Side-chain replacements in a nanobody against a bacterial cupin

The target was a bacterial cupin type-2 domain-containing protein, possibly a single domain of it: MSNRTNLIELASSLPQAWRSHIVGEAAGANFKVVRMDGNAYPNEQHPFNEALLVIEGQINLELDGDIVQVRSGEVVIVPAGTPHAVSEGSHGTLVIIDSAA

The starting binder was a nanobody (VHH): QVQLQESGGGLVQPGGSLRLSCAASGFTFSDEVMYWVRQAPEKGLEWVSTIIPDGSFIYYADSVKGRFTVSRDNAKNTLYLQMNSLKPEDAAQYYCAKEKGDKMGSMDLYRGQGTQVTVSS

Predicted structure:
């Protein structure tokens, strides 16, 4: 049984953008995949730190009124309690690493 | 309204097998990523398996890989978990689940009442 996952192919096969799906668990964290489709996504915040890792494309992340571009190969850690939103132009494949249930 | 009903749990000896089923209604099952999760006493919810709508990608927690097999029958709106080579650490309440879809950065789940799996000699 292979333990490899092609994250780009998986994201492309997801029927809905902006929905996270658990594809693995390591070190007490969930690894989740999101397909980004260019649309904005509303402001959220969480009681835990989360990593937003871009595998392909970019995410335009709104933090504290500023836009932070995170491109392929880059990661941002959003601290617990920090409101964040996604601006238009965000596309490609995102990995979210956050709290295991 | 989303309804998920798990069945097939029971008492089994180490090394035994069980097949869990989950009947789904109140949503378009064939469009949804489905999960199995479990919870042992005094522990948090543990992710077990993910299967995407057409079954083309399937993922397992390392603790169950090679022993558990998830499958779905979209015509019957049913999710399955075949559990082989069961170990005492697999004892838990097992839930099928789907994401509520109202948040991106956290996972809020619909799940049923669950079905109990007990493994003892």

The site centered on the target strand from His21 to Glu25, with Thr5 and Leu10 on one side and a patch including Trp18, Val34, Tyr41 and Glu44 on the other. The binder's CDR1, CDR2 and framework covered the strand and the Leu10 side, while CDR3 reached into the patch. Residues are numbered sequentially along each chain, not by an antibody scheme. All structures and binding effects described here were computed, and none has been tested experimentally.

The first variant carried Y59W in CDR2, where the tyrosine lay against the target's Thr5, Leu10 and Val23. The replacement left the nanobody an equally good binder in prediction, and it was not kept. Trp59 covered the same residues and added a hydrogen bond to Thr5, but the binder's Trp47 and Phe57 lost touch with target Val23 and Ser13, respectively. Gains and losses may have canceled.

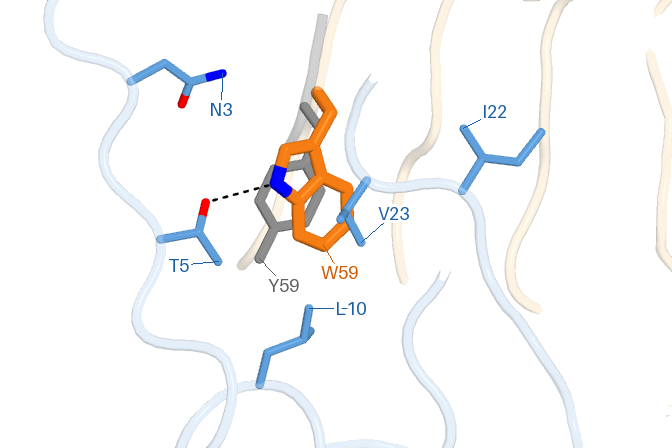
Y59W beside target Thr5, Leu10 and Val23, with the old side chain in gray, the new one in orange and target residues in blue. Dashes in these pictures mark polar contacts in a single prediction; the text goes by what most predictions agree on, which may be fewer bonds.

M104D changed a CDR3 methionine that rested on the target's Trp18, Val34 and Tyr41 and hydrogen-bonded through its backbone to Ser20, Tyr41 and Glu44. The mutant was expected to bind far less avidly than the starting design. It could not be placed reliably on the target, so its contacts are unknown. Burying a short, charged side chain among hydrophobic ones probably cost too much.

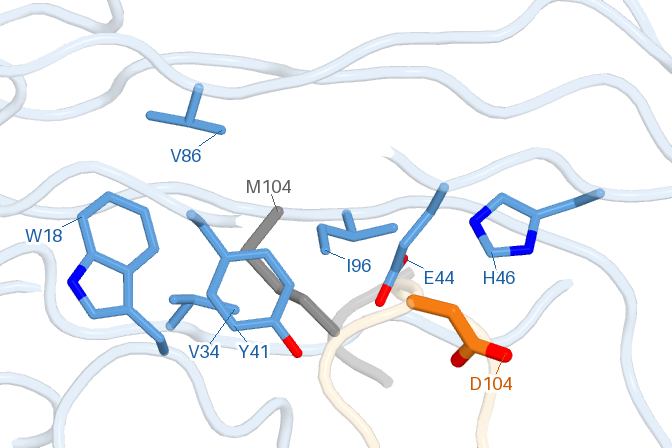
M104D, with the variant laid onto the earlier design's pose, among target Trp18, Val34, Tyr41 and Glu44.

T50F replaced a CDR2 threonine that hydrogen-bonded to the backbone of target Ile22. Once it was introduced, the modeled interaction persisted essentially unaltered, and the threonine stayed. Phe50 gave up that bond and leaned on target Leu10 and Val23. Among other shifts, the binder's Tyr35 moved its hydrogen bond from target His21 to the Ile22 backbone, which may have helped compensate.

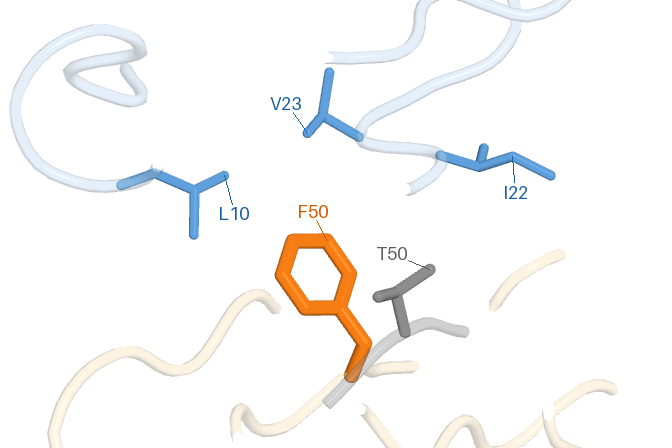
T50F next to target Leu10, Ile22 and Val23.

D102Y altered a CDR3 aspartate that only grazed the target's Tyr41 and Glu44. The predicted interaction between the target and this variant suffered. No dependable bound arrangement emerged, so the contacts cannot explain the loss.

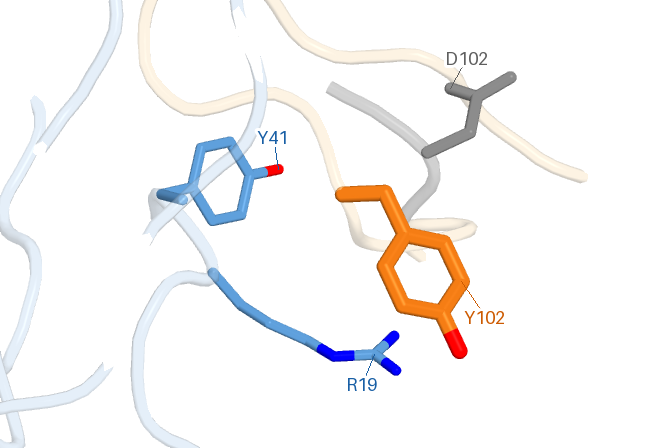
D102Y with target Arg19 and Tyr41.

G105M added a side chain to a CDR3 glycine whose backbone hydrogen-bonded to target Glu44. This left predicted binding about as good as before, and it was not carried forward. Met105 reached the target's His46, Glu50, Leu52, His84 and Ile96, and its backbone bonded to Lys32 instead of Glu44. The added packing may have been offset by the cost of covering polar groups.

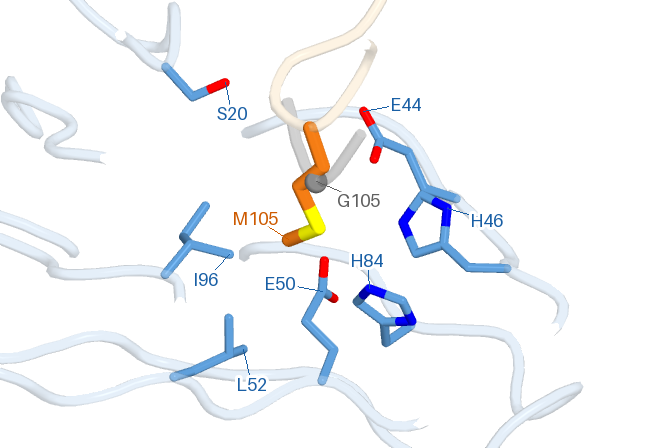
G105M among target Glu44, His46, Glu50, Leu52, His84 and Ile96.

S106G removed the neighboring CDR3 side chain, a serine that sat against target Phe48. The mutant was predicted to bind far more avidly than the starting design and became the best design so far. The Gly106 backbone hydrogen-bonded to target Lys32 and Asp98. The binder's Met104 also exchanged its backbone bond to target Tyr41 for one to Lys32, and binder Tyr59 gained a bond to target Thr5. Glycine's small size and conformational freedom probably let the loop settle more comfortably.

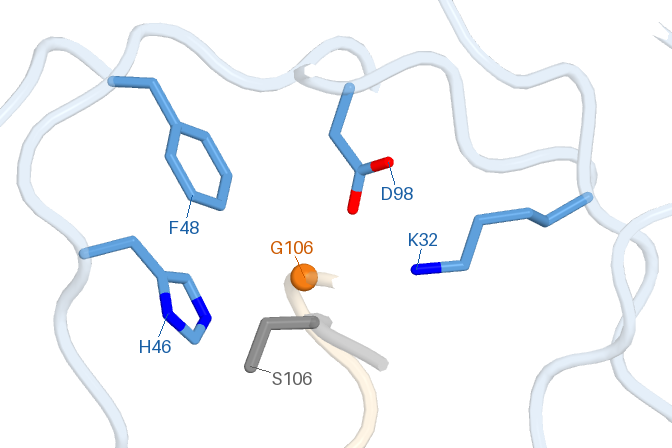
S106G near target Lys32, His46, Phe48 and Asp98.

G105M was then made alongside Gly106, again replacing the glycine that bonded to target Glu44. With it in place, the computed interaction weakened greatly. Met105 still reached the target's His46, Glu50, Leu52 and His84, but made no backbone bond to Lys32 or Glu44. The binder also lost backbone bonds from Met104 to target Lys32 and from Glu99 to target Arg19. A side chain tolerated earlier apparently disrupted the loop arrangement that Gly106 allowed.

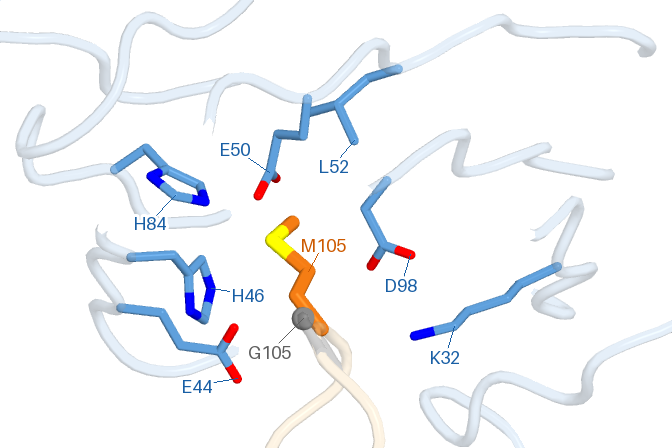
G105M in the Gly106 design, with target Lys32, Glu44, His46, Glu50, Leu52 and His84.

D102F returned to the aspartate at the fringe of target Tyr41 and Glu44. The predicted interaction was largely unaffected, and Asp102 was retained. Phe102 lay against the target's Trp18, Val34, Tyr41 and Ile96, the surface that binder Met104 occupied in the best design so far, so it may have supplied little new packing overall. Its contrast with D102Y cannot be assigned to the hydroxyl alone, because position 106 also differed.

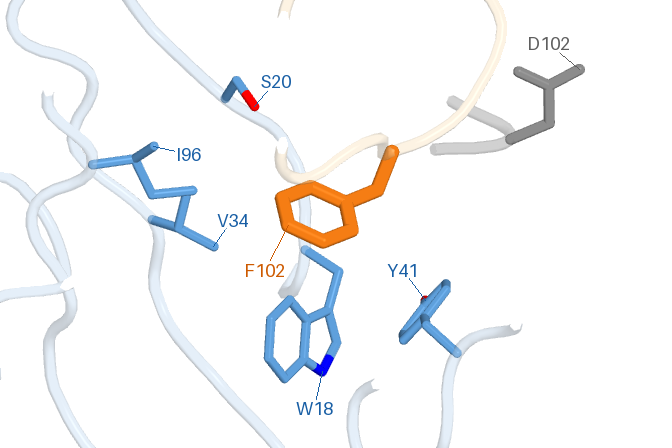
D102F, with the old binder laid onto the new pose, beside target Trp18, Val34, Tyr41 and Ile96.

M104Y replaced the methionine, which now touched target Trp18, Val34, Tyr41 and Ile96 and made backbone bonds to Ser20, Lys32 and Glu44. It left the nanobody a much weaker binder in the model. Tyr104 kept Trp18 and Tyr41, reached target Glu44 and Val86 and hydrogen-bonded to His84, but lost Val34, Ile96 and the bond to Lys32. The rigid ring probably could not fit without displacing the loop backbone.

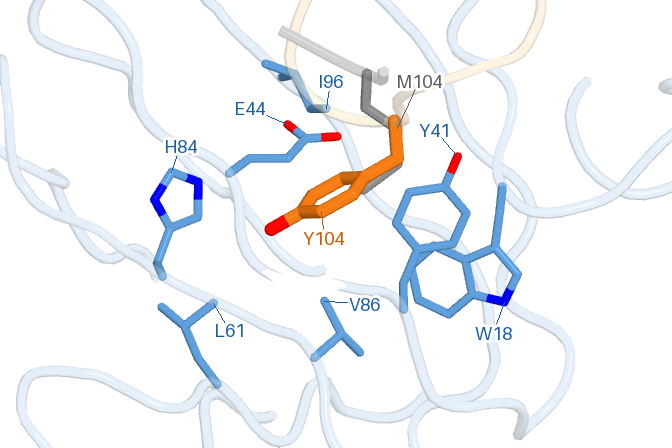
M104Y among target Trp18, Tyr41, Glu44, His84, Val86 and Ile96.

V33F enlarged a CDR1 valine that contacted target His21. This mutant was expected to bind more avidly than the best design so far, and the replacement was carried forward with S106G. Phe33 kept His21 and extended to target Leu14. Nearby, binder Glu99 took over from Tyr35 in hydrogen-bonding to His21, and Tyr35 settled against target Ile22. The ring's wider hydrophobic reach plausibly outweighed the loss of CDR2 contacts with target Pro15 and Glu9.

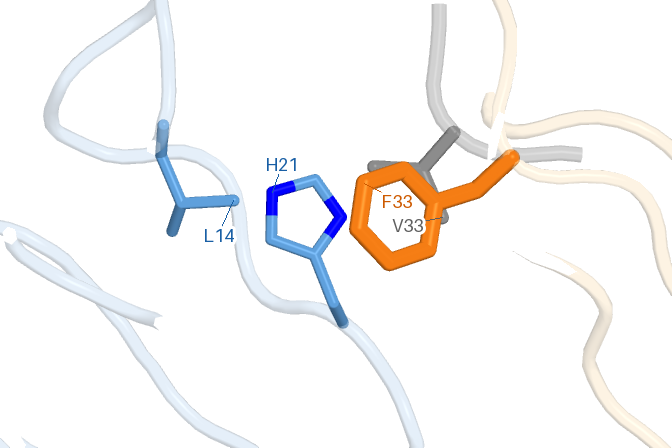
V33F beside target Leu14 and His21.

T50Y again replaced the threonine bonded to the backbone of target Ile22. Once it was introduced, the predicted interaction weakened sharply. Tyr50 lay on target Val23 and bonded to its backbone, while binder Tyr59 lost its packing against Thr5 and Val23 of the target. The tyrosines may have competed for space. Phenylalanine had been tolerated here in the starting design, so the hydroxyl or the changed background seems a likelier cause than ring size alone.

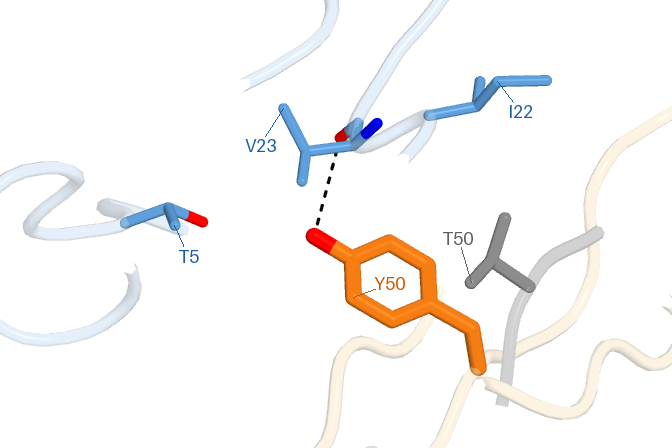
T50Y next to target Thr5, Ile22 and Val23.

G106I put a branched side chain on the glycine whose backbone bonded to target Lys32 and Asp98. The modeled interaction suffered badly. Ile106 touched target His46 and Phe48 but made neither bond, and binder Met104 lost its bond to Lys32 and its contact with target Ile96. Bulk so close to the backbone probably pushed the loop out of position.

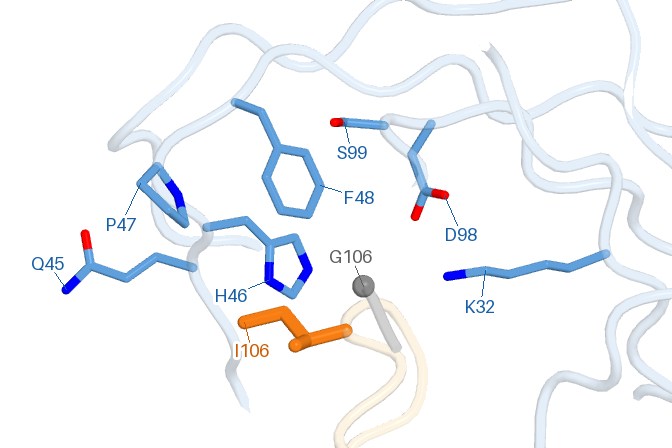
G106I near target Lys32, His46, Phe48 and Asp98.

M104F placed a ring without a hydroxyl where methionine met the target's Trp18, Ser20, Val34, Tyr41 and Ile96. The result was a weaker predicted binder. Phe104 kept Trp18, Tyr41 and Ile96 and added target Glu44, Val86 and Leu94, yet neither it nor binder Gly106 bonded to target Lys32. As with tyrosine, the ring seems to have shifted the loop, and new backbone bonds elsewhere in CDR3 apparently did not make up for it.

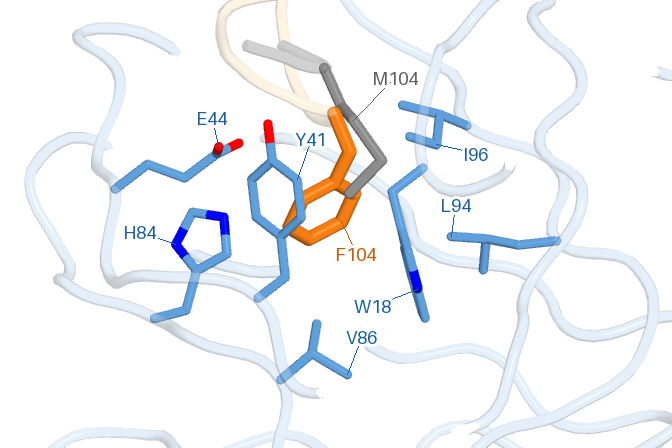
M104F among target Trp18, Tyr41, Glu44, Val86, Leu94 and Ile96.

M104I exchanged the same methionine, with the same contacts, for a branched aliphatic residue. The mutant was predicted to bind about as well as the best design so far, and Met104 stayed. Ile104 touched target Trp18, Arg19, Ser20, Tyr41 and Ile96 and preserved the backbone bonds to Ser20, Lys32 and Glu44. It lost target Val34 just as the aromatic residues had, which suggests that the backbone arrangement mattered more than that contact.

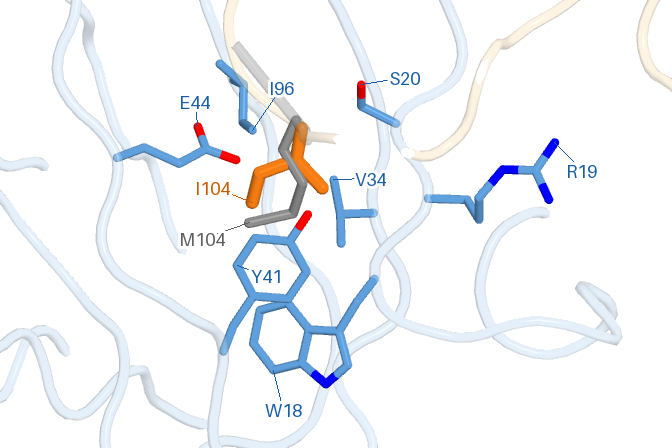
M104I among target Trp18, Arg19, Ser20, Val34, Tyr41 and Ile96.

E99D shortened a CDR3 glutamate that formed a salt bridge with target Arg19 and both touched and hydrogen-bonded to His21. With this replacement, the computed interaction weakened. Asp99 held the salt bridge but lost His21, and binder Tyr35 switched its hydrogen bond from the target's Ile22 backbone to His21. Charge alone appeared insufficient, with glutamate's extra methylene probably needed to span Arg19 and His21.

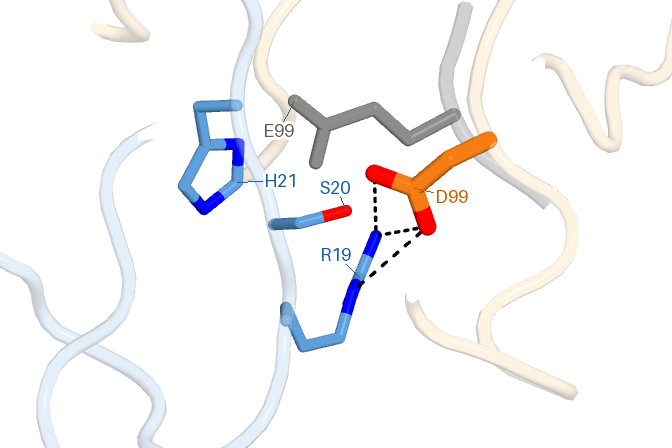
E99D beside target Arg19, Ser20 and His21.

Y59W was made again, now in the design carrying Phe33 and Gly106, where Tyr59 rested only on target Thr5 and Val23. The predicted interaction benefited, and this variant became the best design so far. Trp59 kept those contacts, hydrogen-bonded to Thr5 and reached target Leu10, with no losses elsewhere. In the starting design tyrosine had already covered Leu10, and tryptophan had cost neighboring contacts, which may explain why the larger ring helped only here.

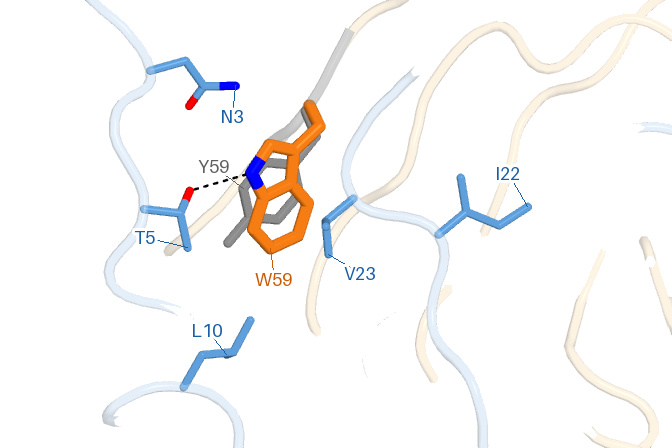
Y59W in the Phe33 and Gly106 design, beside target Thr5, Leu10 and Val23.

G106S restored serine in place of the glycine bonded to target Lys32 and Asp98. It left the nanobody a weaker binder in prediction. Ser106 kept those backbone bonds and touched target Phe48, while the binder lost Asp62's backbone bond to target Glu25 and Met107's contact with target Ala100. The bonds to Lys32 and Asp98 therefore cannot be the whole of glycine's advantage. Even a small side chain may have strained the loop or nudged the binder.

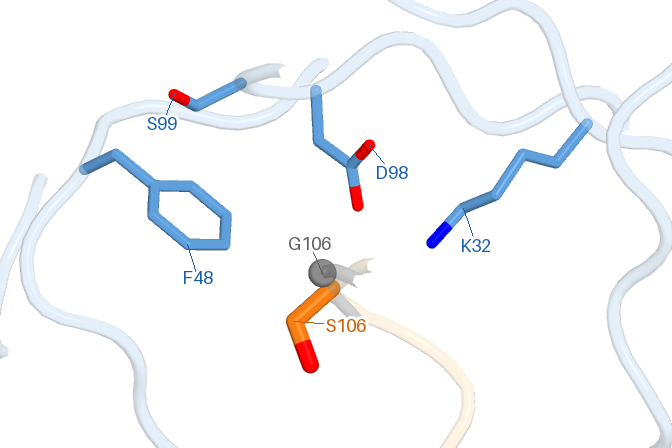
G106S near target Lys32, Phe48, Asp98 and Ser99.

G106R put a long, positively charged side chain on that same glycine, next to target Lys32 and Asp98. The mutant was expected to bind less avidly than the best design so far. Arg106 lay against target Phe48, lost glycine's backbone bonds and formed no salt bridge with Asp98. Binder Met104 lost its bond to Lys32, and the contacts with target Glu25 and Ala100 disappeared again. As with serine and isoleucine, touching Phe48 apparently did not repay the cost of accommodating a side chain.

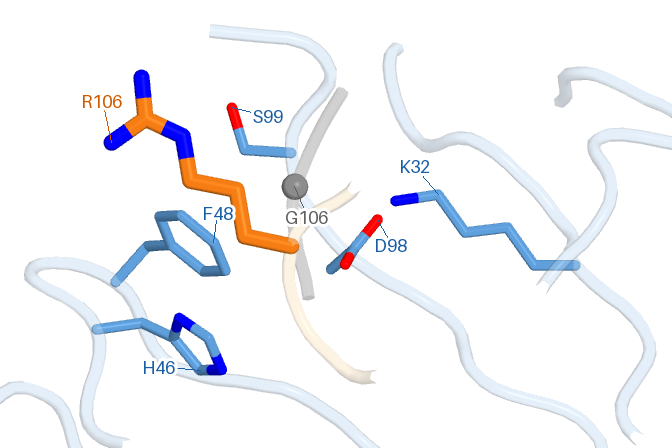
G106R near target Lys32, His46, Phe48 and Asp98.

The best design overall combined V33F, Y59W and S106G and was predicted to bind far better than the start: QVQLQESGGGLVQPGGSLRLSCAASGFTFSDEFMYWVRQAPEKGLEWVSTIIPDGSFIWYADSVKGRFTVSRDNAKNTLYLQMNSLKPEDAAQYYCAKEKGDKMGGMDLYRGQGTQVTVSS

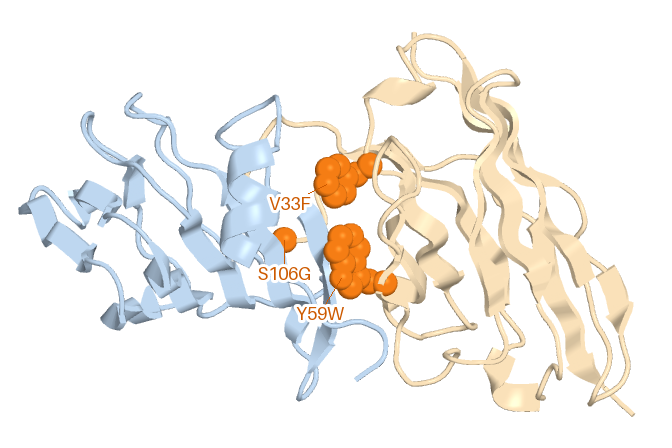
The whole final complex, with the target in pale blue, the binder in pale orange and the side chains that differ from the start as orange spheres.

For this target, the predictions favor a CDR3 whose backbone lies close enough to hydrogen-bond with the target's Ser20, Lys32, Glu44 and Asp98. That fit was best served by glycine at binder position 106, with glycine kept at 105 beside it. Binder position 104 suited an aliphatic side chain, methionine or isoleucine, against target Trp18, Tyr41 and Ile96, and position 99 suited a glutamate long enough to engage target Arg19 and His21. Outside CDR3, the predictions favor phenylalanine at binder position 33 over target Leu14 and His21, and tryptophan at 59 over Thr5, Leu10 and Val23, with the binder's Tyr35, Trp47 and Thr50 holding the strand around target Ile22.

The predictions argue against aspartate or aromatic rings at binder position 104, a side chain at 106, a shorter acid at 99 and tyrosine at 50, and they showed no gain from aromatic residues at 102. They also favor judging each replacement in the design that will carry it, since G105M and Y59W were both neutral at the start and behaved differently once other positions had changed.